# Designing a minibinder against an archaeal DUF371 protein

The starting design is a 63-residue minibinder with three helices. It lays its third helix across strands and loops of the target, a DUF371 domain-containing protein from a Thermoproteota archaeon, with further contacts from its other helices, a connecting loop and its tail. All structures and binding outcomes here are computed, not measured.

Target: MRFHSEAAFAVRARGHPNVRARHRTTMEVTRDDYLTERGDCILAIEADAACSDVPDWLREHLRSGGWVLIELEVETEGGGGGEAFSFRARGDPRLTLASDRSIVIRRSSYVDDRTLAVLAEAAAADVPRSMVRALRAGARLTLTVRPLVGGAGAEGDHRNP

Starting binder: SSDEWKALIAQLSLPEAYRLGQQILARIQAAKRAGRRPARDDYFFLDLLIDYLDQNGIEFENQ

Co-folded model of the target and the binder:
């Protein structure tokens, strides 16, 4: 059991009018400063980090095949609270985490240098359309990756408080 | 648009789609070996091919 599952890796990026988020098997955030309508998987651009920026503690967890919680949060331009969407994905020993350009999360098991996690429970097409509309309007996106550790199997998960 | 690419891919047999995916992957890898940034459209098109293959029960292998 690991007590430090609160550790998180966060990436900040911004939306773009060409965000479509229709890709059924992947989602991506990118350092690129442009987006065409061909980028069906891209949720946000001008990311402040990519796979190569993943810290050693998370890199080790991912390369061991550990599971992670992925959380997307958008901040609407109208003020008020943001929207969030989360899902699980898994690391893989084949991950290189070498891309200095992008982070890709995949429902499939395919791995390339952009891939952070595989066997994801969601892809771009699963992101709530309200969040996609906010991203098309230029909302900021935060993508957070947290390791899921053996504490999930501990007793007490049914505690009410 | 990606819709045009999806239409093109839907006309491919599964062996044709797999072969094209390998060609695009090879182009991406060659760019990286040469110190060049691979084309974004190559990544986008490859991802659509992988999706098509997966929907038909075929796992695309990174070789």
């Amino acid at each position: 059991m690991r007590f430090h599952s609160e550790a998180a890796f966060a990436v900040r990026a911004r939306g773009h009018p060409n965000v479509r988020a229709r890709h059924r098997t992947t989602m991506e955030v990118t350092r690129d400063d442009y987006l065409t309508e061909r980028g069906d998987c891209i949720l946000a651009i001008e990311a402040d980090a990519a796979c190569s920026d993943v810290p050693d503690w998370l890199r080790e967890h991912l390369r061991s095949g550990g599971w992670v919680l992925i959380e997307l949060e958008v901040e609407t331009e109208g003020g008020g609270g943001g929207e969030a969407f989360s899902f699980r994905a898994r690391g893989d020993p084949r991950l290189t985490l070498a891309s200095d350009r992008s982070i890709v999360i995949r429902r499939s098991s395919y791995v390339d240098d952009r891939t952070l996690a595989v066997l994801a429970e969601a892809a771009a097409a699963d992101v709530p359309r309200s969040m996609v509309r906010a991203l098309r309007a230029g909302a900021r996106l935060t993508l957070t990756v947290r390791p899921l550790v053996g504490g999930a199997g501990a007793e007490g998960d049914h505690r009410n408080p | 648009s990606s819709d045009e690419w999806k239409a093109l891919i839907a006309q491919l047999s599964l062996p044709e789609a797999y072969r094209l995916g390998q060609q695009i992957l090879a182009r991406i890898q060659a760019a990286k070996r040469a110190g060049r940034r691979p084309a974004r459209d190559d990544y986008f098109f490859l991802d659509l091919l992988i999706d098509y293959l997966d929907q038909n029960g075929i796992e695309f292998e990174n070789q």

Mutations are always in the binder, and each mutant is made from, and compared with, the best design so far.

## 1. I50W

Binder I50, in helix 3, rests on target Y110. Would ordering I50W give a better predicted binder?

Result: No, a far worse one. The mutant has no reliable modelled pose, perhaps because tryptophan is too bulky here.

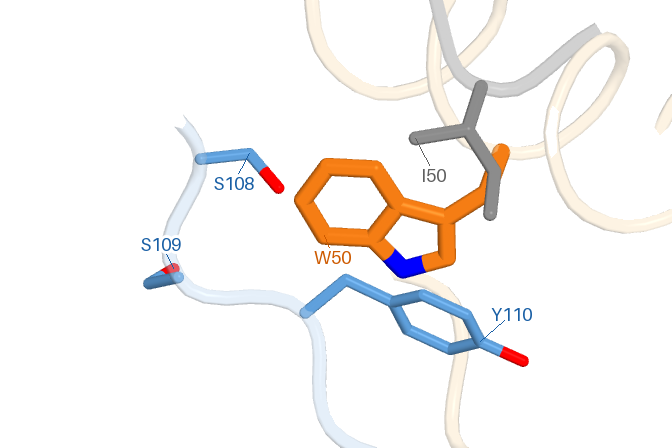
I50W near target S108, S109 and Y110, with the old side chain gray, the new one orange and target residues blue. Dashes in these pictures mark polar contacts in a single prediction; only those that persist from model to model count as bonds in the text.

## 2. Y43W

Binder Y43, in helix 3, lies against target R114. Does Y43W weaken the predicted interaction?

Result: Yes, it does. Tryptophan still lies against that arginine, so the contacts do not explain the decline.

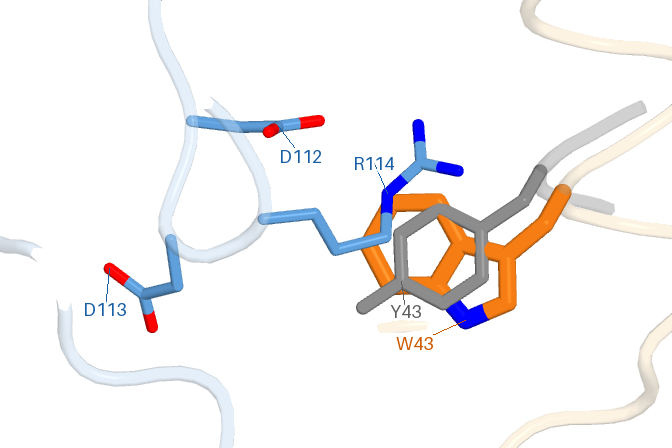
Y43W beside target D112, D113 and R114.

## 3. L25E

Binder L25, in helix 2, only grazes target Y110. What would you expect L25E to do to binding?

Result: Probably strengthen it, and L25E is kept. Glutamate packs against target Y110 and hydrogen-bonds to it, which leucine's side chain cannot do. This likely outweighs binder R40 losing touch with target Y34.

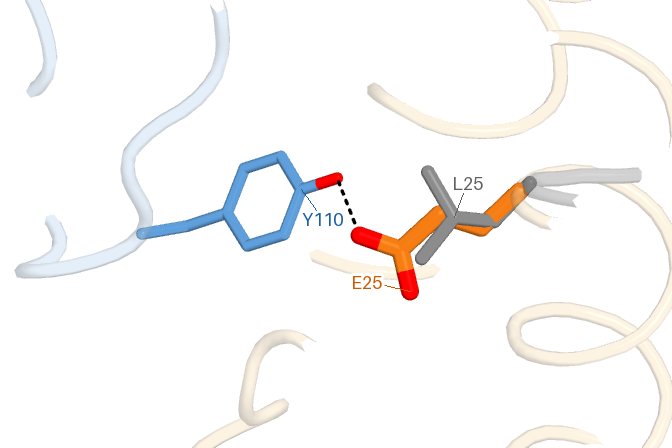
L25E beside target Y110.

## 4. F60T/N62E

In the binder's tail, F60 and N62 both rest on target Y110, and N62 hydrogen-bonds to the backbone of target V111. Is F60T/N62E predicted to make a better binder?

Result: No, a much worse one. Threonine hardly reaches the tyrosine, and glutamate finds no lasting partner. The tail probably loses its grip, despite a new salt bridge from binder E61 to target R94.

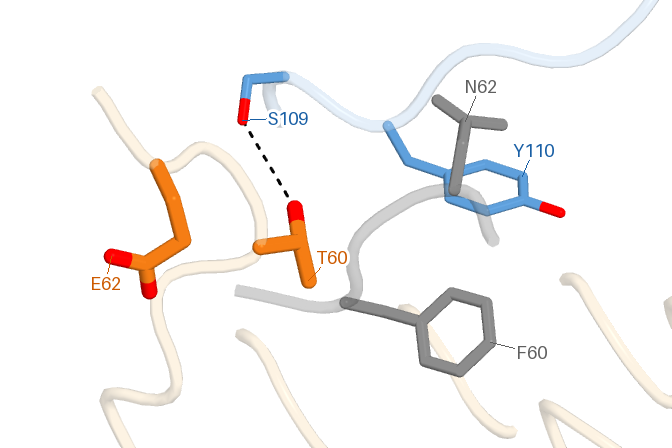
F60T/N62E near target S109 and Y110, with the old binder laid onto the new pose.

## 5. N62F

Binder N62 touches target Y110 and bonds to the target's V111 backbone. Does N62F alone weaken the modelled interaction?

Result: Yes, it weakens it. Phenylalanine makes no stable contact, and binder P38 and R40 lose contacts with target R101. Asparagine's small amide seems suited to the exposed backbone.

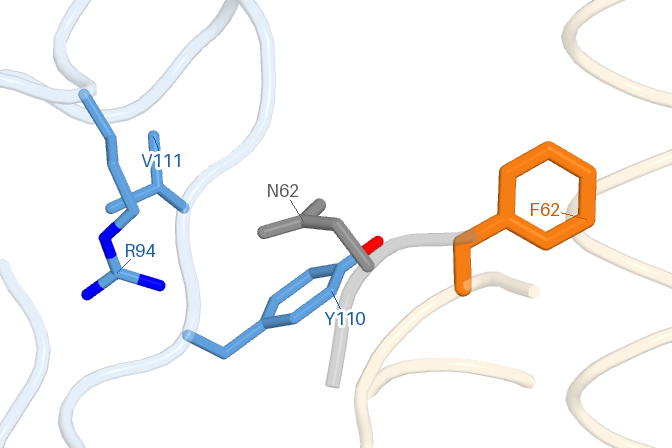
N62F near target R94, Y110 and V111.

## 6. S2K

Binder S2, in helix 1, touches and hydrogen-bonds to target D40. What should S2K do to predicted binding?

Result: Probably weaken it greatly. Lysine forms a salt bridge with target D40, but binder K6 loses its own, and binder D3 loses one with target R20. The longer side chain may unseat the helix.

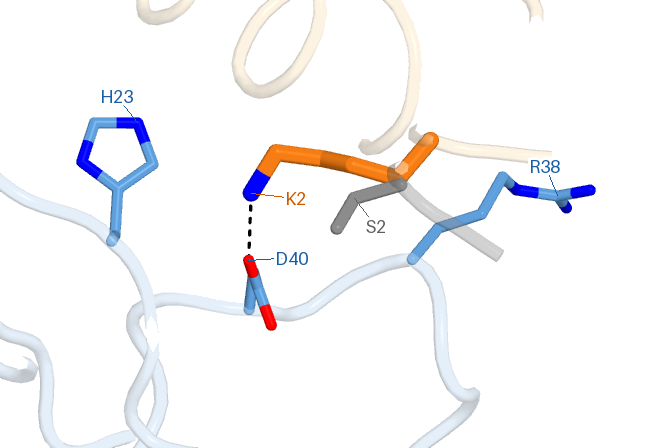
S2K near target H23, R38 and D40.

## 7. I50R/D51W

In helix 3, binder I50 meets target Y110, while binder D51 touches target H23 and T25 and pairs with target R24. Would ordering I50R/D51W give a better predicted binder?

Result: No, a far worse one, with no dependable pose. Crowding is plausible, as is extra positive charge near the target's arginines, but neither mutation can be singled out.

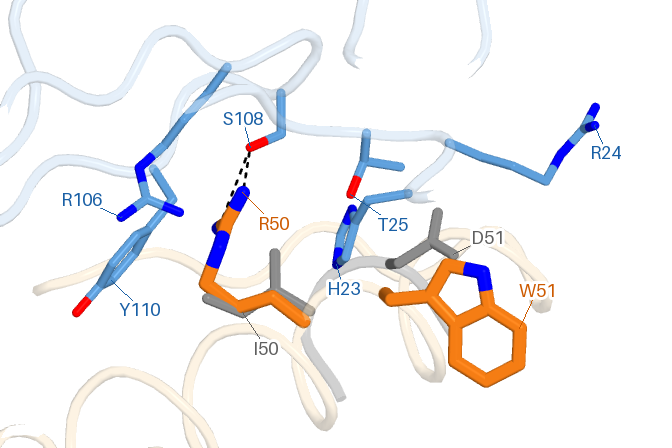
I50R/D51W near target H23, R24, T25, R106, S108 and Y110.

## 8. D47L/Q55R

In helix 3, binder D47 forms salt bridges with target R106 and R114, and binder Q55 hydrogen-bonds to target R24. Does D47L/Q55R weaken the predicted interaction?

Result: Yes, severely, and the binding pose becomes uncertain. Leucine cannot replace the salt bridges, and arginine would face another arginine. Either could be responsible.

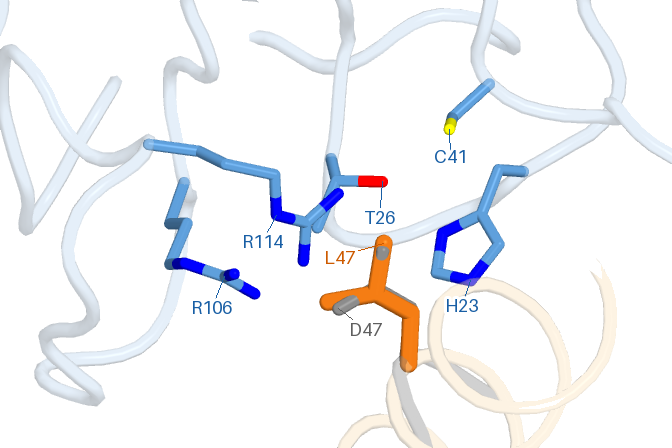
D47L near target H23, T26, C41, R106 and R114, with the mutant laid onto the earlier design's pose.

## 9. K6Q

Binder K6, in helix 1, forms a salt bridge with target D40. How would you expect K6Q to affect binding?

Result: Probably very little, so K6 stays. Glutamine only brushes the aspartate, and binder R40 shifts its contacts toward target Y34. The lysine's salt bridge appears dispensable.

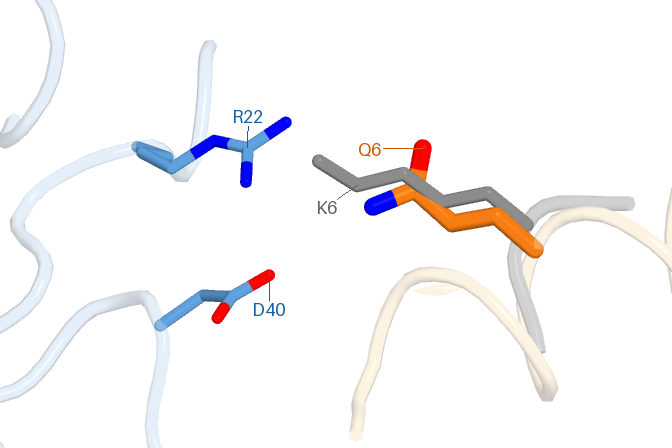
K6Q near target R22 and D40.

## 10. Y43D/Q55E

In helix 3, binder Y43 lies against target R114, and binder Q55 bonds to target R24. Is Y43D/Q55E predicted to make a better binder?

Result: Yes, and both mutations carry forward. Each acid keeps the packing and forms a salt bridge with its arginine. Matching charges probably outweigh the closeness of binder D43 to target D112, though the credit cannot be divided between the mutations.

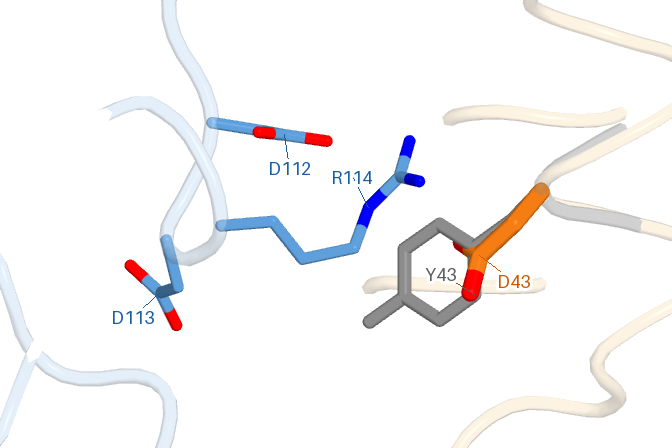
Y43D beside target D112, D113 and R114.

## 11. K6M/D51N

Binder K6 pairs with target D40, and binder D51 sits against target H23, R24 and T25. Does K6M/D51N weaken the modelled interaction?

Result: No, it is essentially unaffected, and neither mutation is kept. Methionine has no regular partner, while the similarly shaped asparagine still touches target H23 and T25. Neither original charge seems essential.

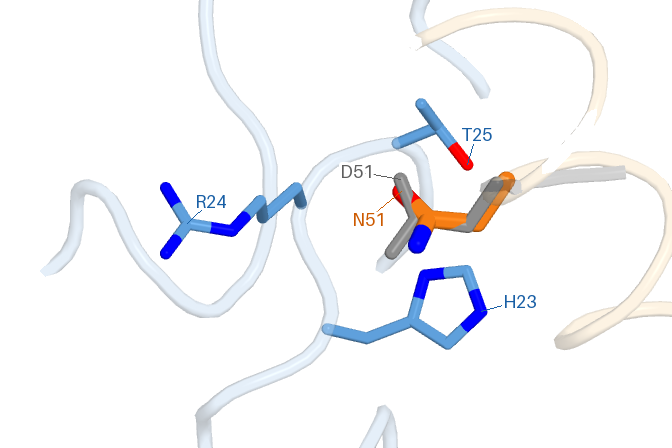
D51N beside target H23, R24 and T25.

## 12. F44Y/F60W

Binder F44, in helix 3, packs against target R38, G39 and I42, and binder F60 against target Y110. What should F44Y/F60W do to predicted binding?

Result: Probably weaken it. Both larger rings keep their partners, although binder D47 stops packing against target H23. The contacts offer no clear explanation.

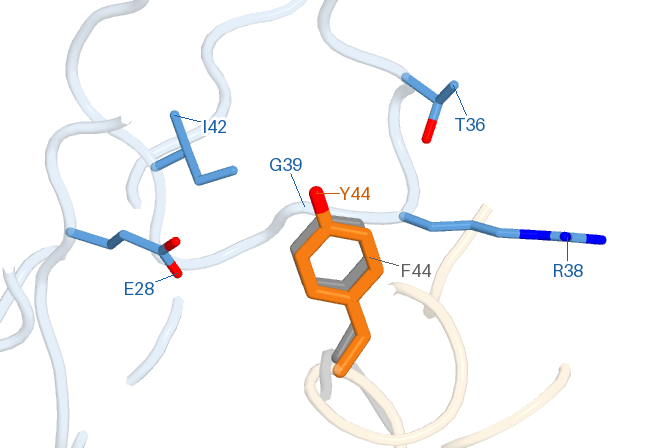
F44Y near target E28, T36, R38, G39 and I42.

## 13. K6L/F44M

Binder K6 pairs with target D40, and binder F44 covers target R38, G39 and I42. Would ordering K6L/F44M give a better predicted binder?

Result: No, a much worse one. Leucine makes no persistent contact, methionine misses target I42, and binder D47 loses hold of target H23. Since other replacements of binder K6 are tolerated, the missing ring is the likelier cause.

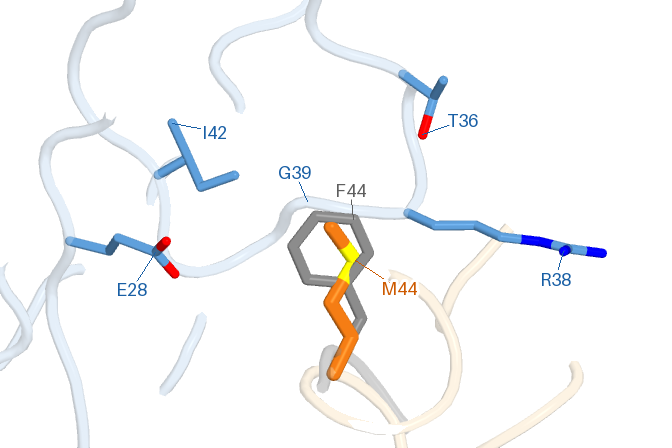
F44M near target E28, T36, R38, G39 and I42.

## 14. R37K/R40N

Binder R37, in a loop, pairs with target D100, and binder R40, in helix 3, with target E28 and D32. Both touch target R101. Does R37K/R40N weaken the predicted interaction?

Result: Yes, greatly. Lysine keeps its salt bridge but leaves target R101. Asparagine hydrogen-bonds to target D32, Y34 and R101, which probably cannot make up for the lost charge pairing, though neither mutation is tested alone.

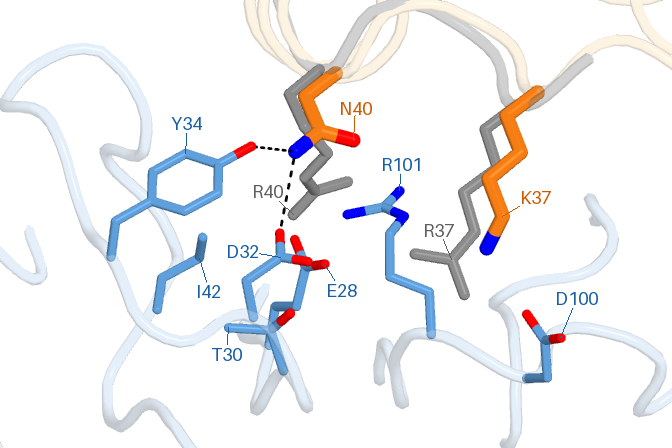
R37K/R40N near target E28, T30, D32, Y34, I42, D100 and R101.

## 15. K32Q

Binder K32, in helix 2, forms a salt bridge with target D113. What would you expect K32Q to do to binding?

Result: Probably strengthen it, so K32Q is kept. Glutamine hydrogen-bonds to the same aspartate, and binder D51 gains hydrogen bonds to target H23, R24 and T25. Shedding a positive charge may help the binder settle on this arginine-rich surface.

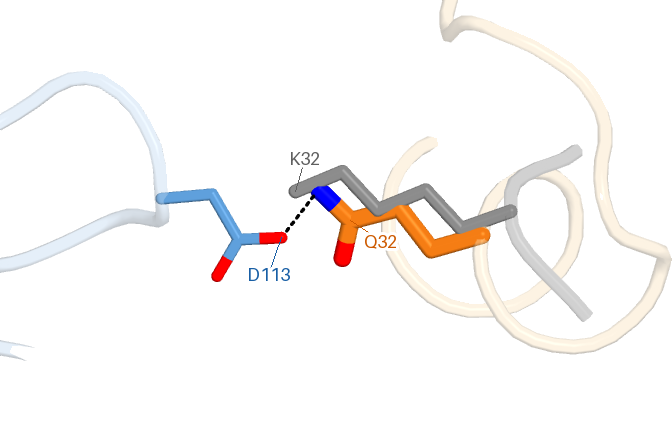
K32Q beside target D113.

## 16. D43E

Binder D43 pairs with target R114 but lies near the like-charged target D112. Is D43E predicted to make a better binder?

Result: No, an equivalent one, so D43 stays. Glutamate keeps the salt bridge and avoids the nearby aspartate. Charge seems to matter more than length here.

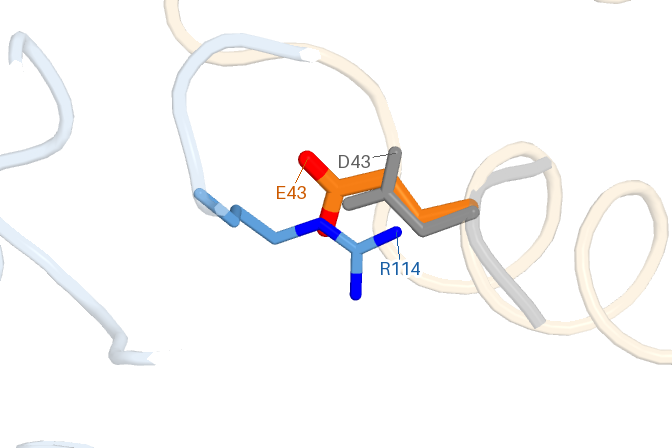
D43E beside target R114.

## 17. L46I/E59A

Binder L46, in helix 3, rests on target Y110, and binder E59, in the tail, hydrogen-bonds to target S109. Does L46I/E59A weaken the modelled interaction?

Result: No, it tightens, and both mutations are kept. Isoleucine stays on the tyrosine, while alanine has no steady partner. Binder Q32 now bonds to the backbone of target D113, but binder E25 loses its hydrogen bond and binder E55 its salt bridge. These contacts leave the gain unexplained.

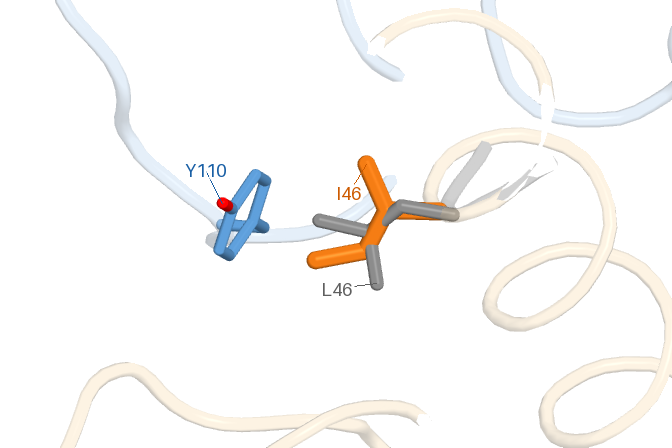
L46I beside target Y110.

## 18. F60L

Binder F60 packs against target Y110 from the tail. What should F60L do to predicted binding?

Result: Probably weaken it greatly. Leucine scarcely meets the tyrosine, and binder D51 loses contacts with target H23 and R24. A greasy side chain alone seems insufficient without the ring's reach and flat face.

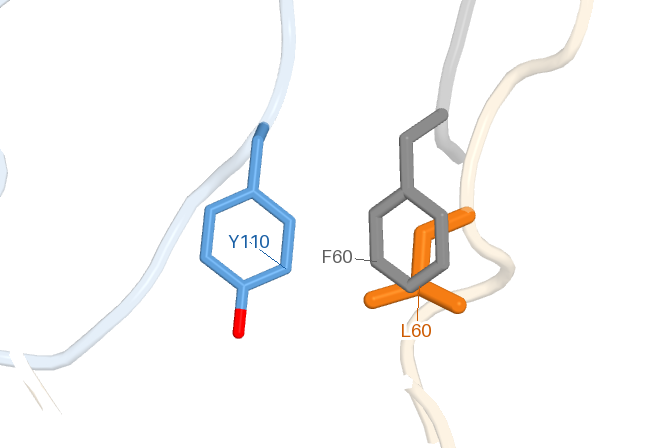
F60L beside target Y110.

## The final design

The best design overall carries L25E/K32Q/Y43D/L46I/Q55E/E59A. It is predicted to bind far better than the starting design, with a confidently modelled interface.

Final binder: SSDEWKALIAQLSLPEAYRLGQQIEARIQAAQRAGRRPARDDDFFIDLLIDYLDENGIAFENQ

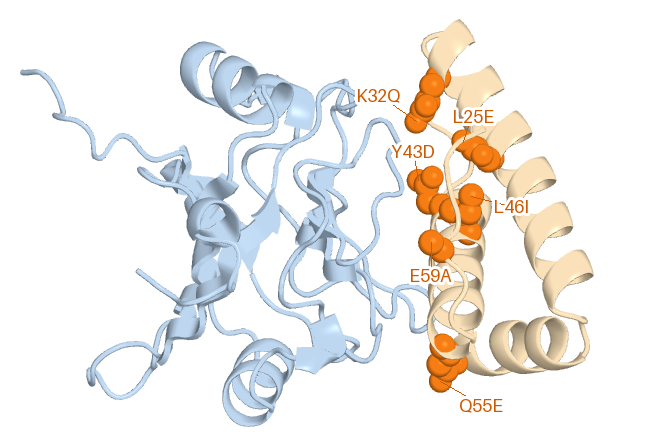
The final complex, with the target pale blue, the binder pale orange and side chains that differ from the start as orange spheres.

## What this target wants

The predictions favor a close fit around target Y110: isoleucine at binder positions 46 and 50, phenylalanine at 60, glutamate at 25, and asparagine at 62 to bond with the neighboring backbone. A second phenylalanine, at binder position 44, covers target R38, G39 and I42.

They also favor acids along helix 3, at binder positions 43, 47 and 55, facing target R114, R106 and R24, though some of this evidence comes from paired mutations. Binder R37 and R40 supply positive charge for target D100, E28 and D32. Serine suits binder position 2 and neutral glutamine suits 32, while 6 and 51 tolerate some change.

The predictions argue against tryptophan at binder position 43 or 50, lysine at 2, phenylalanine at 62, and giving up the ring at 60 or, less certainly, 44. An added salt bridge is no guarantee of gain, especially when neighboring contacts are lost.